# Fitting a minibinder to a DUF1905 domain

A surface that mixes aromatic rings, exposed loop backbone and charged side chains poses a problem of matching: a binder has to cover the nonpolar parts without leaving polar groups short of partners. The site considered here, on a DUF1905 domain-containing protein from Micrococcales, is such a surface. A 94-residue minibinder meets it mainly with β-strands.

Target sequence: MDQTFEFTAVLWPWRARNQMWTFVTVPDDISDEVEALQSEKRRGFGAVKVRVTVGGTVWDTSMFPSKEHSAYILPIKAAVRKAEGMALDDAVAVSMKLIAV

Starting binder: MSLLEKALRVILKSLFGNFEVEVSEGNDVKVKVDKDAKVEVDEAKGPDPKWAVEVTTKDGKKHNYVIFVNDNAALIAYQDEDDDNIIIDVFKDQ

Backbone model:
């Protein structure tokens, strides 16, 4: 049975010269719970596939562990930001569903 | 071969028929591709090591990637000119 997680998190940027990527940090409690579900999959990078809903937009992506944030970080596509009128440092209401176990 | 070099080869193989890649000690990256193309690699240091890669192909199109590396694998995140996407390729050491 797929699990659904809901949270609010701040949209933050990561920049390298000609690139900008944007993420939200998945809250510690949700990150810990998801990690426990994935414990048998310690090989590889540790990415988790999710279906994400923000406002009226739904898309599939992967979130992955970050040592810097001690949590999963979830990328938010530029197309989603534009469609939902999001700006950096906005609080974002996220619903996500694990789509692979 | 290092995980960074493996990830770079995955990226370049998708875009070029011939290329040369060398990653030396200290993460110095040397890439040889076609004269009309360009590969730029920038390291972002920190607890989450990552490299930004921009490839400009001869048609002028830019392909943007980020490579993350941990002890066992590399993850490649991909953007193109029309959208930014995550493509996850997991690499394990032999």

All structures and effects on binding are computed predictions, not measurements. Each mutant is made from, and compared with, the best design so far, called the parent. Residues belong to the binder unless identified as the target's.

## Ala77→Pro

Ala77, in strand 6, rests against target Trp21. With proline here, the mutant is expected to be a weaker binder and is set aside. Pro77 makes no lasting contact, the binder shifts, and hydrogen bonds to target Gln19 and Met20 disappear. Proline lacks an amide hydrogen and probably disturbs the strand.

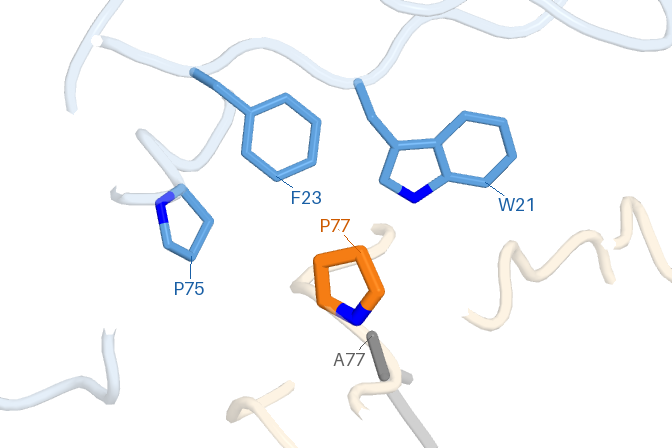
Ala77→Pro near target Trp21, Phe23 and Pro75, with the old side chain gray, the new one orange and target residues blue. Throughout, dashed lines are the polar contacts of just the one model drawn; a bond that most other predictions lack is treated as absent in the text.

## Glu54→Asp

Glu54, in strand 4, hydrogen-bonds to target Asn18. Shortening it leaves predicted binding about the same, so the parent stays. Asp54 forms a salt bridge with target Arg17 and a hydrogen bond to target Gln19, apparently an even trade.

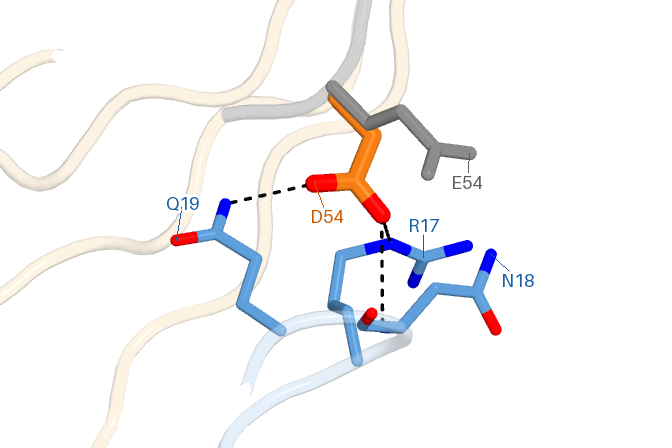
Glu54→Asp with target Arg17, Asn18 and Gln19.

## Ala77→Tyr

Here the methyl group touching target Trp21 gives way to an aromatic side chain. This mutant is expected to be a stronger binder and becomes the parent. Tyr77 reaches both Trp21 and Pro75 of the target. The binder shifts and loses hydrogen bonds to target Gln19 and Met20, but broader nonpolar packing probably outweighs that cost.

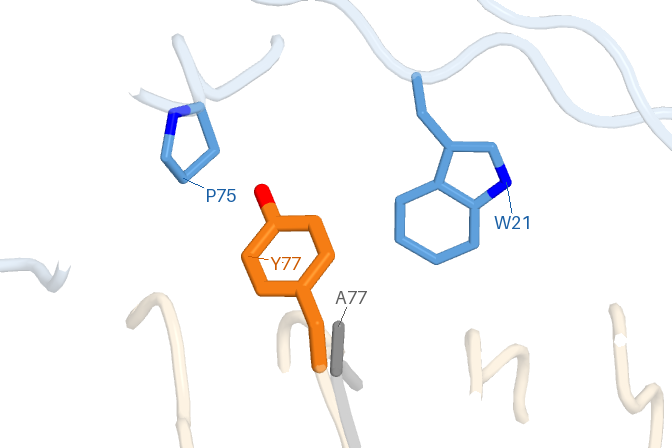
Ala77→Tyr with target Trp21 and Pro75.

## Ala44→Glu

Ala44, in strand 3, lies against target Trp14. The glutamate mutant is expected to bind about as well as the parent and is not kept. Glu44 retains the contact and adds a hydrogen bond to the tryptophan, which may only repay the cost of shedding water.

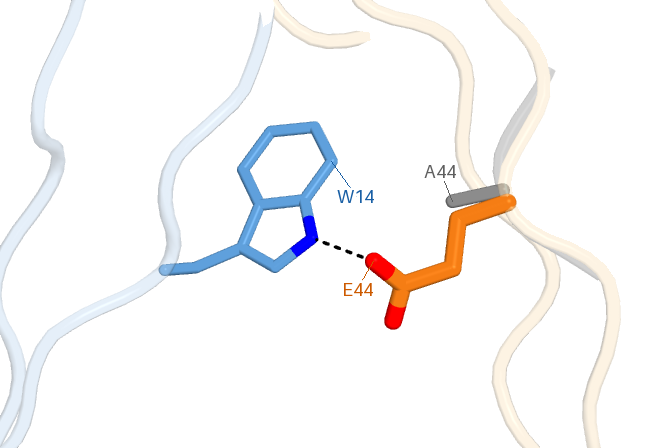
Ala44→Glu with target Trp14.

## Asp42→Glu, Phe68→Val and Val69→Leu

Asp42, in strand 3, forms a salt bridge with target Arg17. In strand 5, Phe68 contacts target Phe45 and Phe64, while Val69 only grazes the former. A weaker binder is expected, and the parent stands. Glu42 trades the salt bridge for a hydrogen bond to the arginine's backbone, Val68 falls short of target Phe64, and Leu69 remains peripheral. Lost aromatic packing is a plausible cause, though no substitution is isolated.

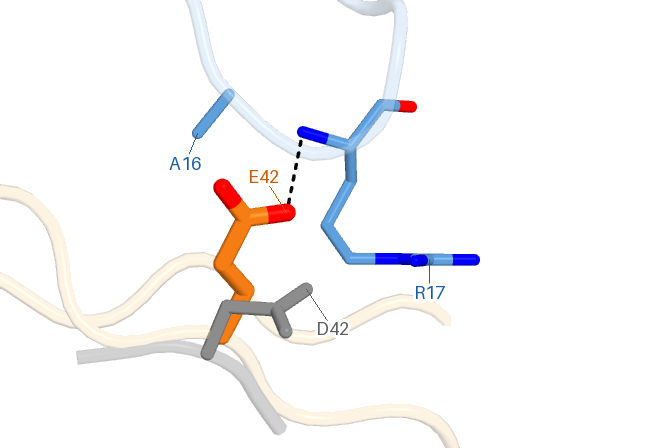
Asp42→Glu with target Ala16 and Arg17.

## Asp89→Glu

Asp89, in strand 7, scarcely reaches target Phe45. Lengthening it by one methylene is expected to give a stronger binder, and Glu89 is carried forward. It lies against target Phe45 and hydrogen-bonds to the backbone of target Phe45 and Gly46. The extra reach likely brings the carboxylate to the loop's amide groups.

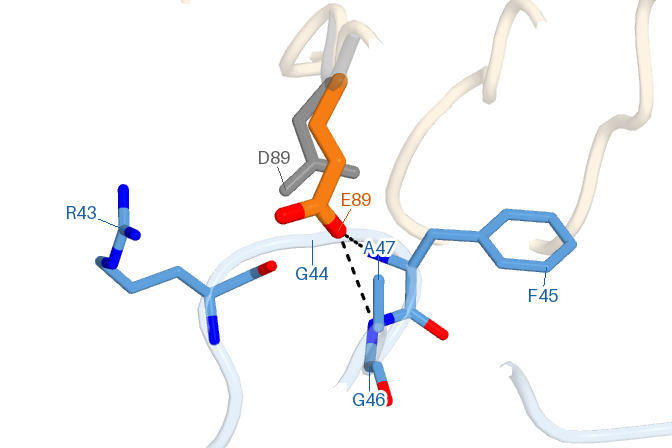
Asp89→Glu with the target loop from Arg43 to Ala47.

## Asp42→Leu

Leucine replaces the aspartate paired with target Arg17. The result is expected to be a weaker binder, so Asp42 stays. Leu42 hardly meets the arginine, and Phe91 loses contact with target Arg43. Removing the salt bridge is the simplest explanation.

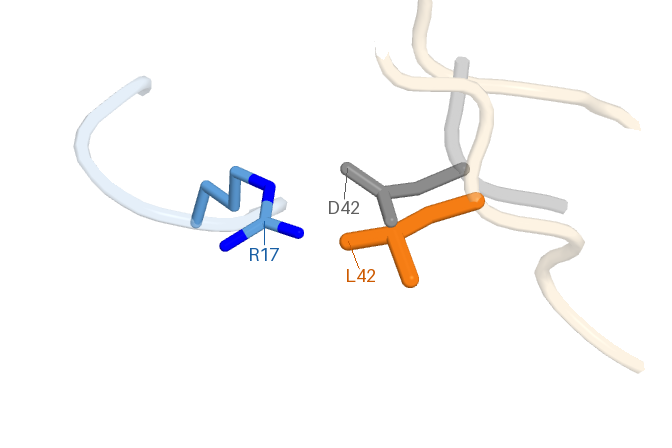
Asp42→Leu with target Arg17.

## Leu75→Met

Leu75, in strand 6, nestles against target Phe45 and Phe64. Methionine is expected to make a weaker binder and is not retained. Met75 touches the same rings, so its own contacts do not explain the result, although Asn72 and Glu89 lose packing against target Gly44 and Phe45, respectively.

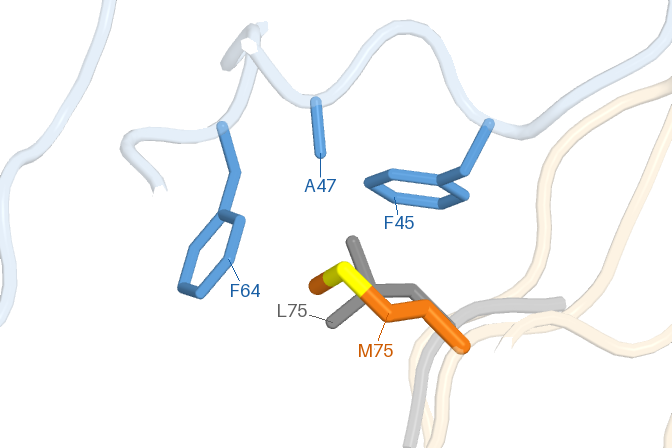
Leu75→Met with target Phe45, Ala47 and Phe64.

## Phe68→Asp, Asn70→Tyr and Leu75→Arg

All three original residues touch target Phe45, and Phe68 and Leu75 also meet target Phe64. This mutant is expected to be a far weaker binder and is dropped. Its placement on the target is too uncertain to assign contacts. Putting charges against an aromatic patch is probably costly, but the three effects cannot be separated.

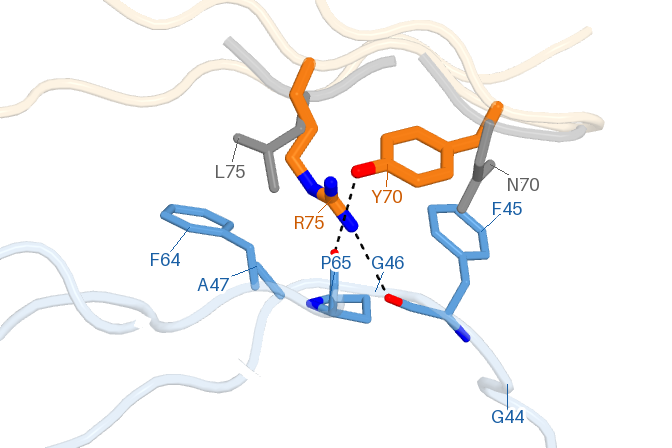
Leu75→Arg and Asn70→Tyr with target Gly44 to Ala47, Phe64 and Pro65.

## Tyr65→Ile, Asn72→Leu and Glu89→Gln

Tyr65, in strand 5, brushes target Trp21, the loop residue Asn72 contacts target Gly44, and Glu89 bonds to the backbone of target Phe45 and Gly46. A far weaker binder is expected, leaving the parent in place. Ile65 and Leu72 keep their predecessors' contacts, whereas Gln89 retains only the hydrogen bond to target Phe45. Losing the carboxylate may matter, as may changes within the binder's fold.

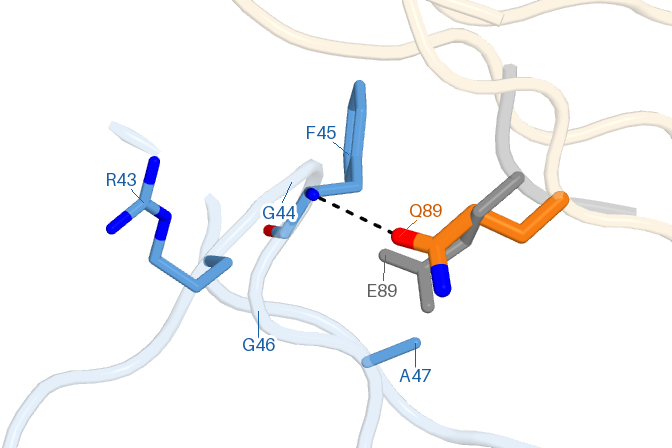
Glu89→Gln with the target loop from Arg43 to Ala47.

## Pro47→Thr, Asp48→Glu and Asn85→Ile

In a binder loop, Pro47 touches target Glu68, and Asp48 hydrogen-bonds to target Ser66 and the backbone of target Lys67 and Glu68. Asn85, in strand 7, bonds to target Thr61. The combination is expected to be a far weaker binder and is discarded. Thr47 makes only glancing contact, Glu48 holds only target Ser66, and Ile85 exchanges its hydrogen bond for contact with target Lys77. The thinner polar network probably contributes, though no single substitution can be blamed.

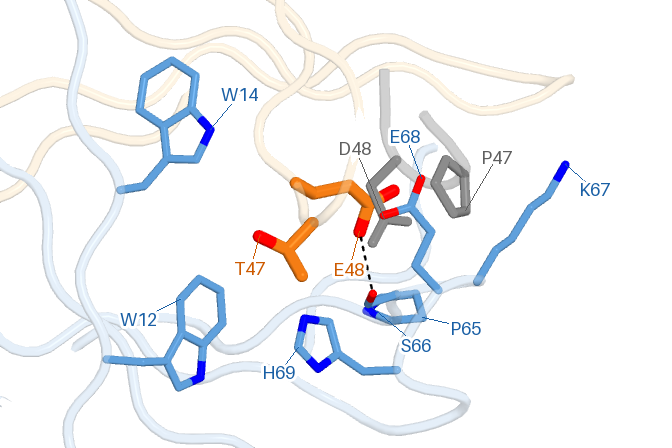
Asp48→Glu and Pro47→Thr near target Trp14 and Ser66 to Glu68, with the old binder laid onto the new pose.

## Ala73→Glu

Ala73, in strand 6, sits against target Gly44 and Phe45. Glutamate is expected to give a far weaker binder, so alanine remains. Glu73 makes little contact, and Glu89 loses its hold on target Phe45. There seems to be too little room for a long, charged side chain.

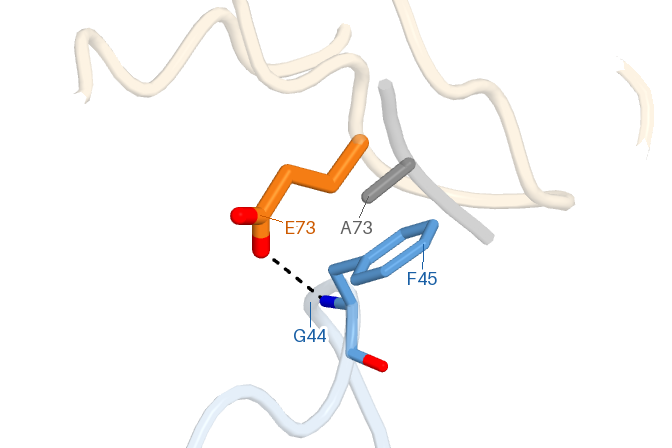
Ala73→Glu with target Gly44 and Phe45.

## Tyr65→Phe

This substitution removes the hydroxyl from a residue that only skims target Trp21. The mutant is expected to be a weaker binder, and Tyr65 is kept. Phe65 is equally peripheral, and Asn72 loses contact with target Gly44. The contacts offer no clear explanation.

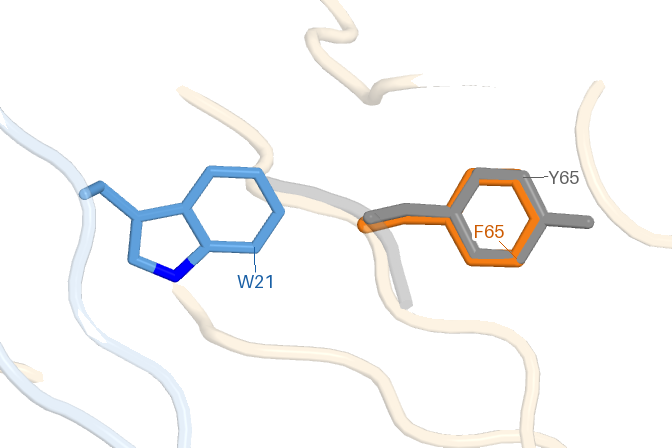
Tyr65→Phe with target Trp21.

## Leu75→Trp

A bulky indole replaces the leucine side chain lying against target Phe45 and Phe64. A far weaker binder is expected, and the parent is unchanged. Trp75 contacts target Gly46, Ala47 and Phe64, while binder positions 68, 70 and 75 all lose their packing on target Phe45. Together with the methionine mutant, this suggests that shape matters here as well as hydrophobicity.

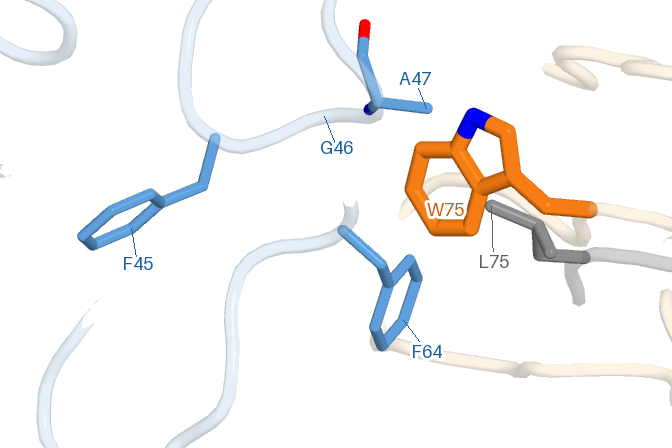
Leu75→Trp with target Phe45, Gly46, Ala47 and Phe64.

## Ala44→Glu, Asn85→Gln and Ile87→Phe

Ala44 touches target Trp14, while in strand 7 Asn85 bonds to target Thr61 and Ile87 contacts target Ser62. This mutant is expected to be a stronger binder and takes over as parent. Glu44 hydrogen-bonds to target Trp14. Gln85 bonds to target Trp59, Thr61 and the Pro75 backbone, and Phe87 spreads over target Thr61, Ser62, Phe64 and Pro75. Because Ala44→Glu alone changes little in an earlier parent, the gain probably comes from strand 7, although positions 85 and 87 are not tested separately.

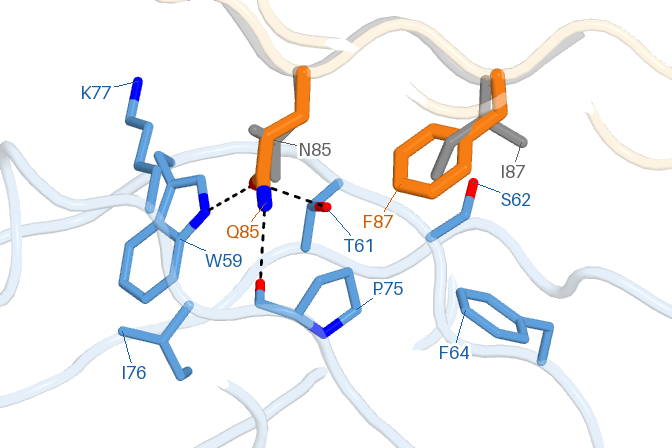
Asn85→Gln and Ile87→Phe with target Trp59, Thr61, Ser62, Phe64 and Pro75 to Lys77.

## Asn72→Asp

In this parent, Asn72 only grazes target Arg42, Arg43 and Gly44. Aspartate is expected to give a comparable binder and is not adopted. Asp72 touches target Arg43 without forming a salt bridge, and Glu89 loses a hydrogen bond to the backbone of target Ala47, so small effects may cancel.

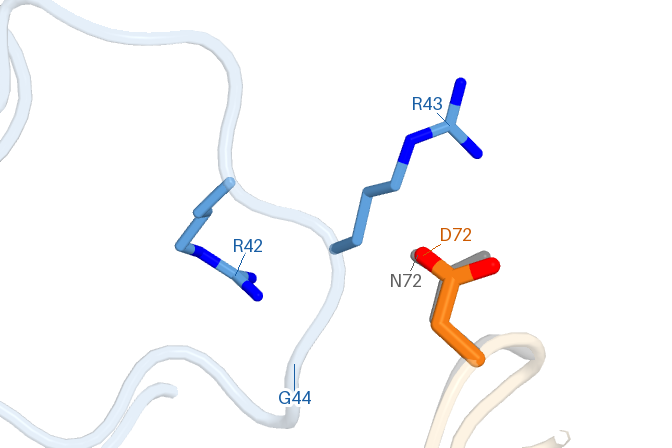
Asn72→Asp with target Arg42, Arg43 and Gly44.

## What the target asks of a binder

The best design of the series carries Ala44→Glu, Ala77→Tyr, Asn85→Gln, Ile87→Phe and Asp89→Glu. Its interface is predicted with confidence, and it is expected to be a far stronger binder than the starting design.

Final binder: MSLLEKALRVILKSLFGNFEVEVSEGNDVKVKVDKDAKVEVDEEKGPDPKWAVEVTTKDGKKHNYVIFVNDNAALIYYQDEDDDQIFIEVFKDQ

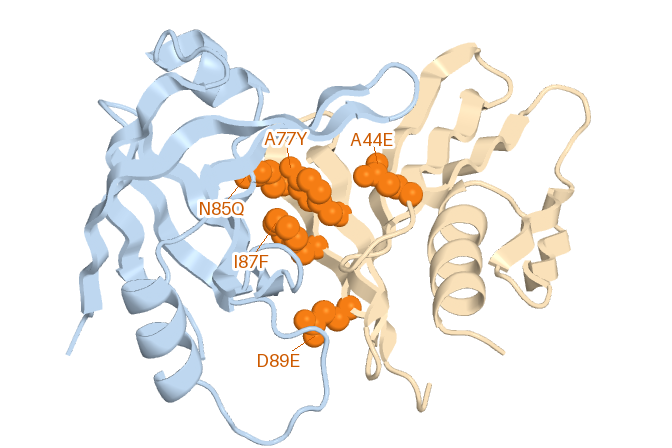
The final complex, with the target pale blue, the binder pale orange and side chains that differ from the start as orange spheres.

The predictions favor a closely fitted nonpolar center: Phe68 and Leu75 against target Phe45 and Phe64, a small residue at 73 beside target Gly44, and tyrosine at 77 over target Trp21 and Pro75. Around it they favor polar groups of suitable reach, with Glu89 at the backbone of the target's Phe45 loop and Asp42 beside target Arg17. Support for Phe68, for Pro47 and Asp48 in the loop, and for polar Gln85 with aromatic Phe87 comes only from combined substitutions. Tyr65 is preferred despite making little contact.

The tested polar substitutions at 44, 54 and 72 make little predicted difference alone. The changes to avoid are proline at 77, a nonpolar side chain at 42, a longer or bulkier one at 75, and charged residues within the nonpolar center.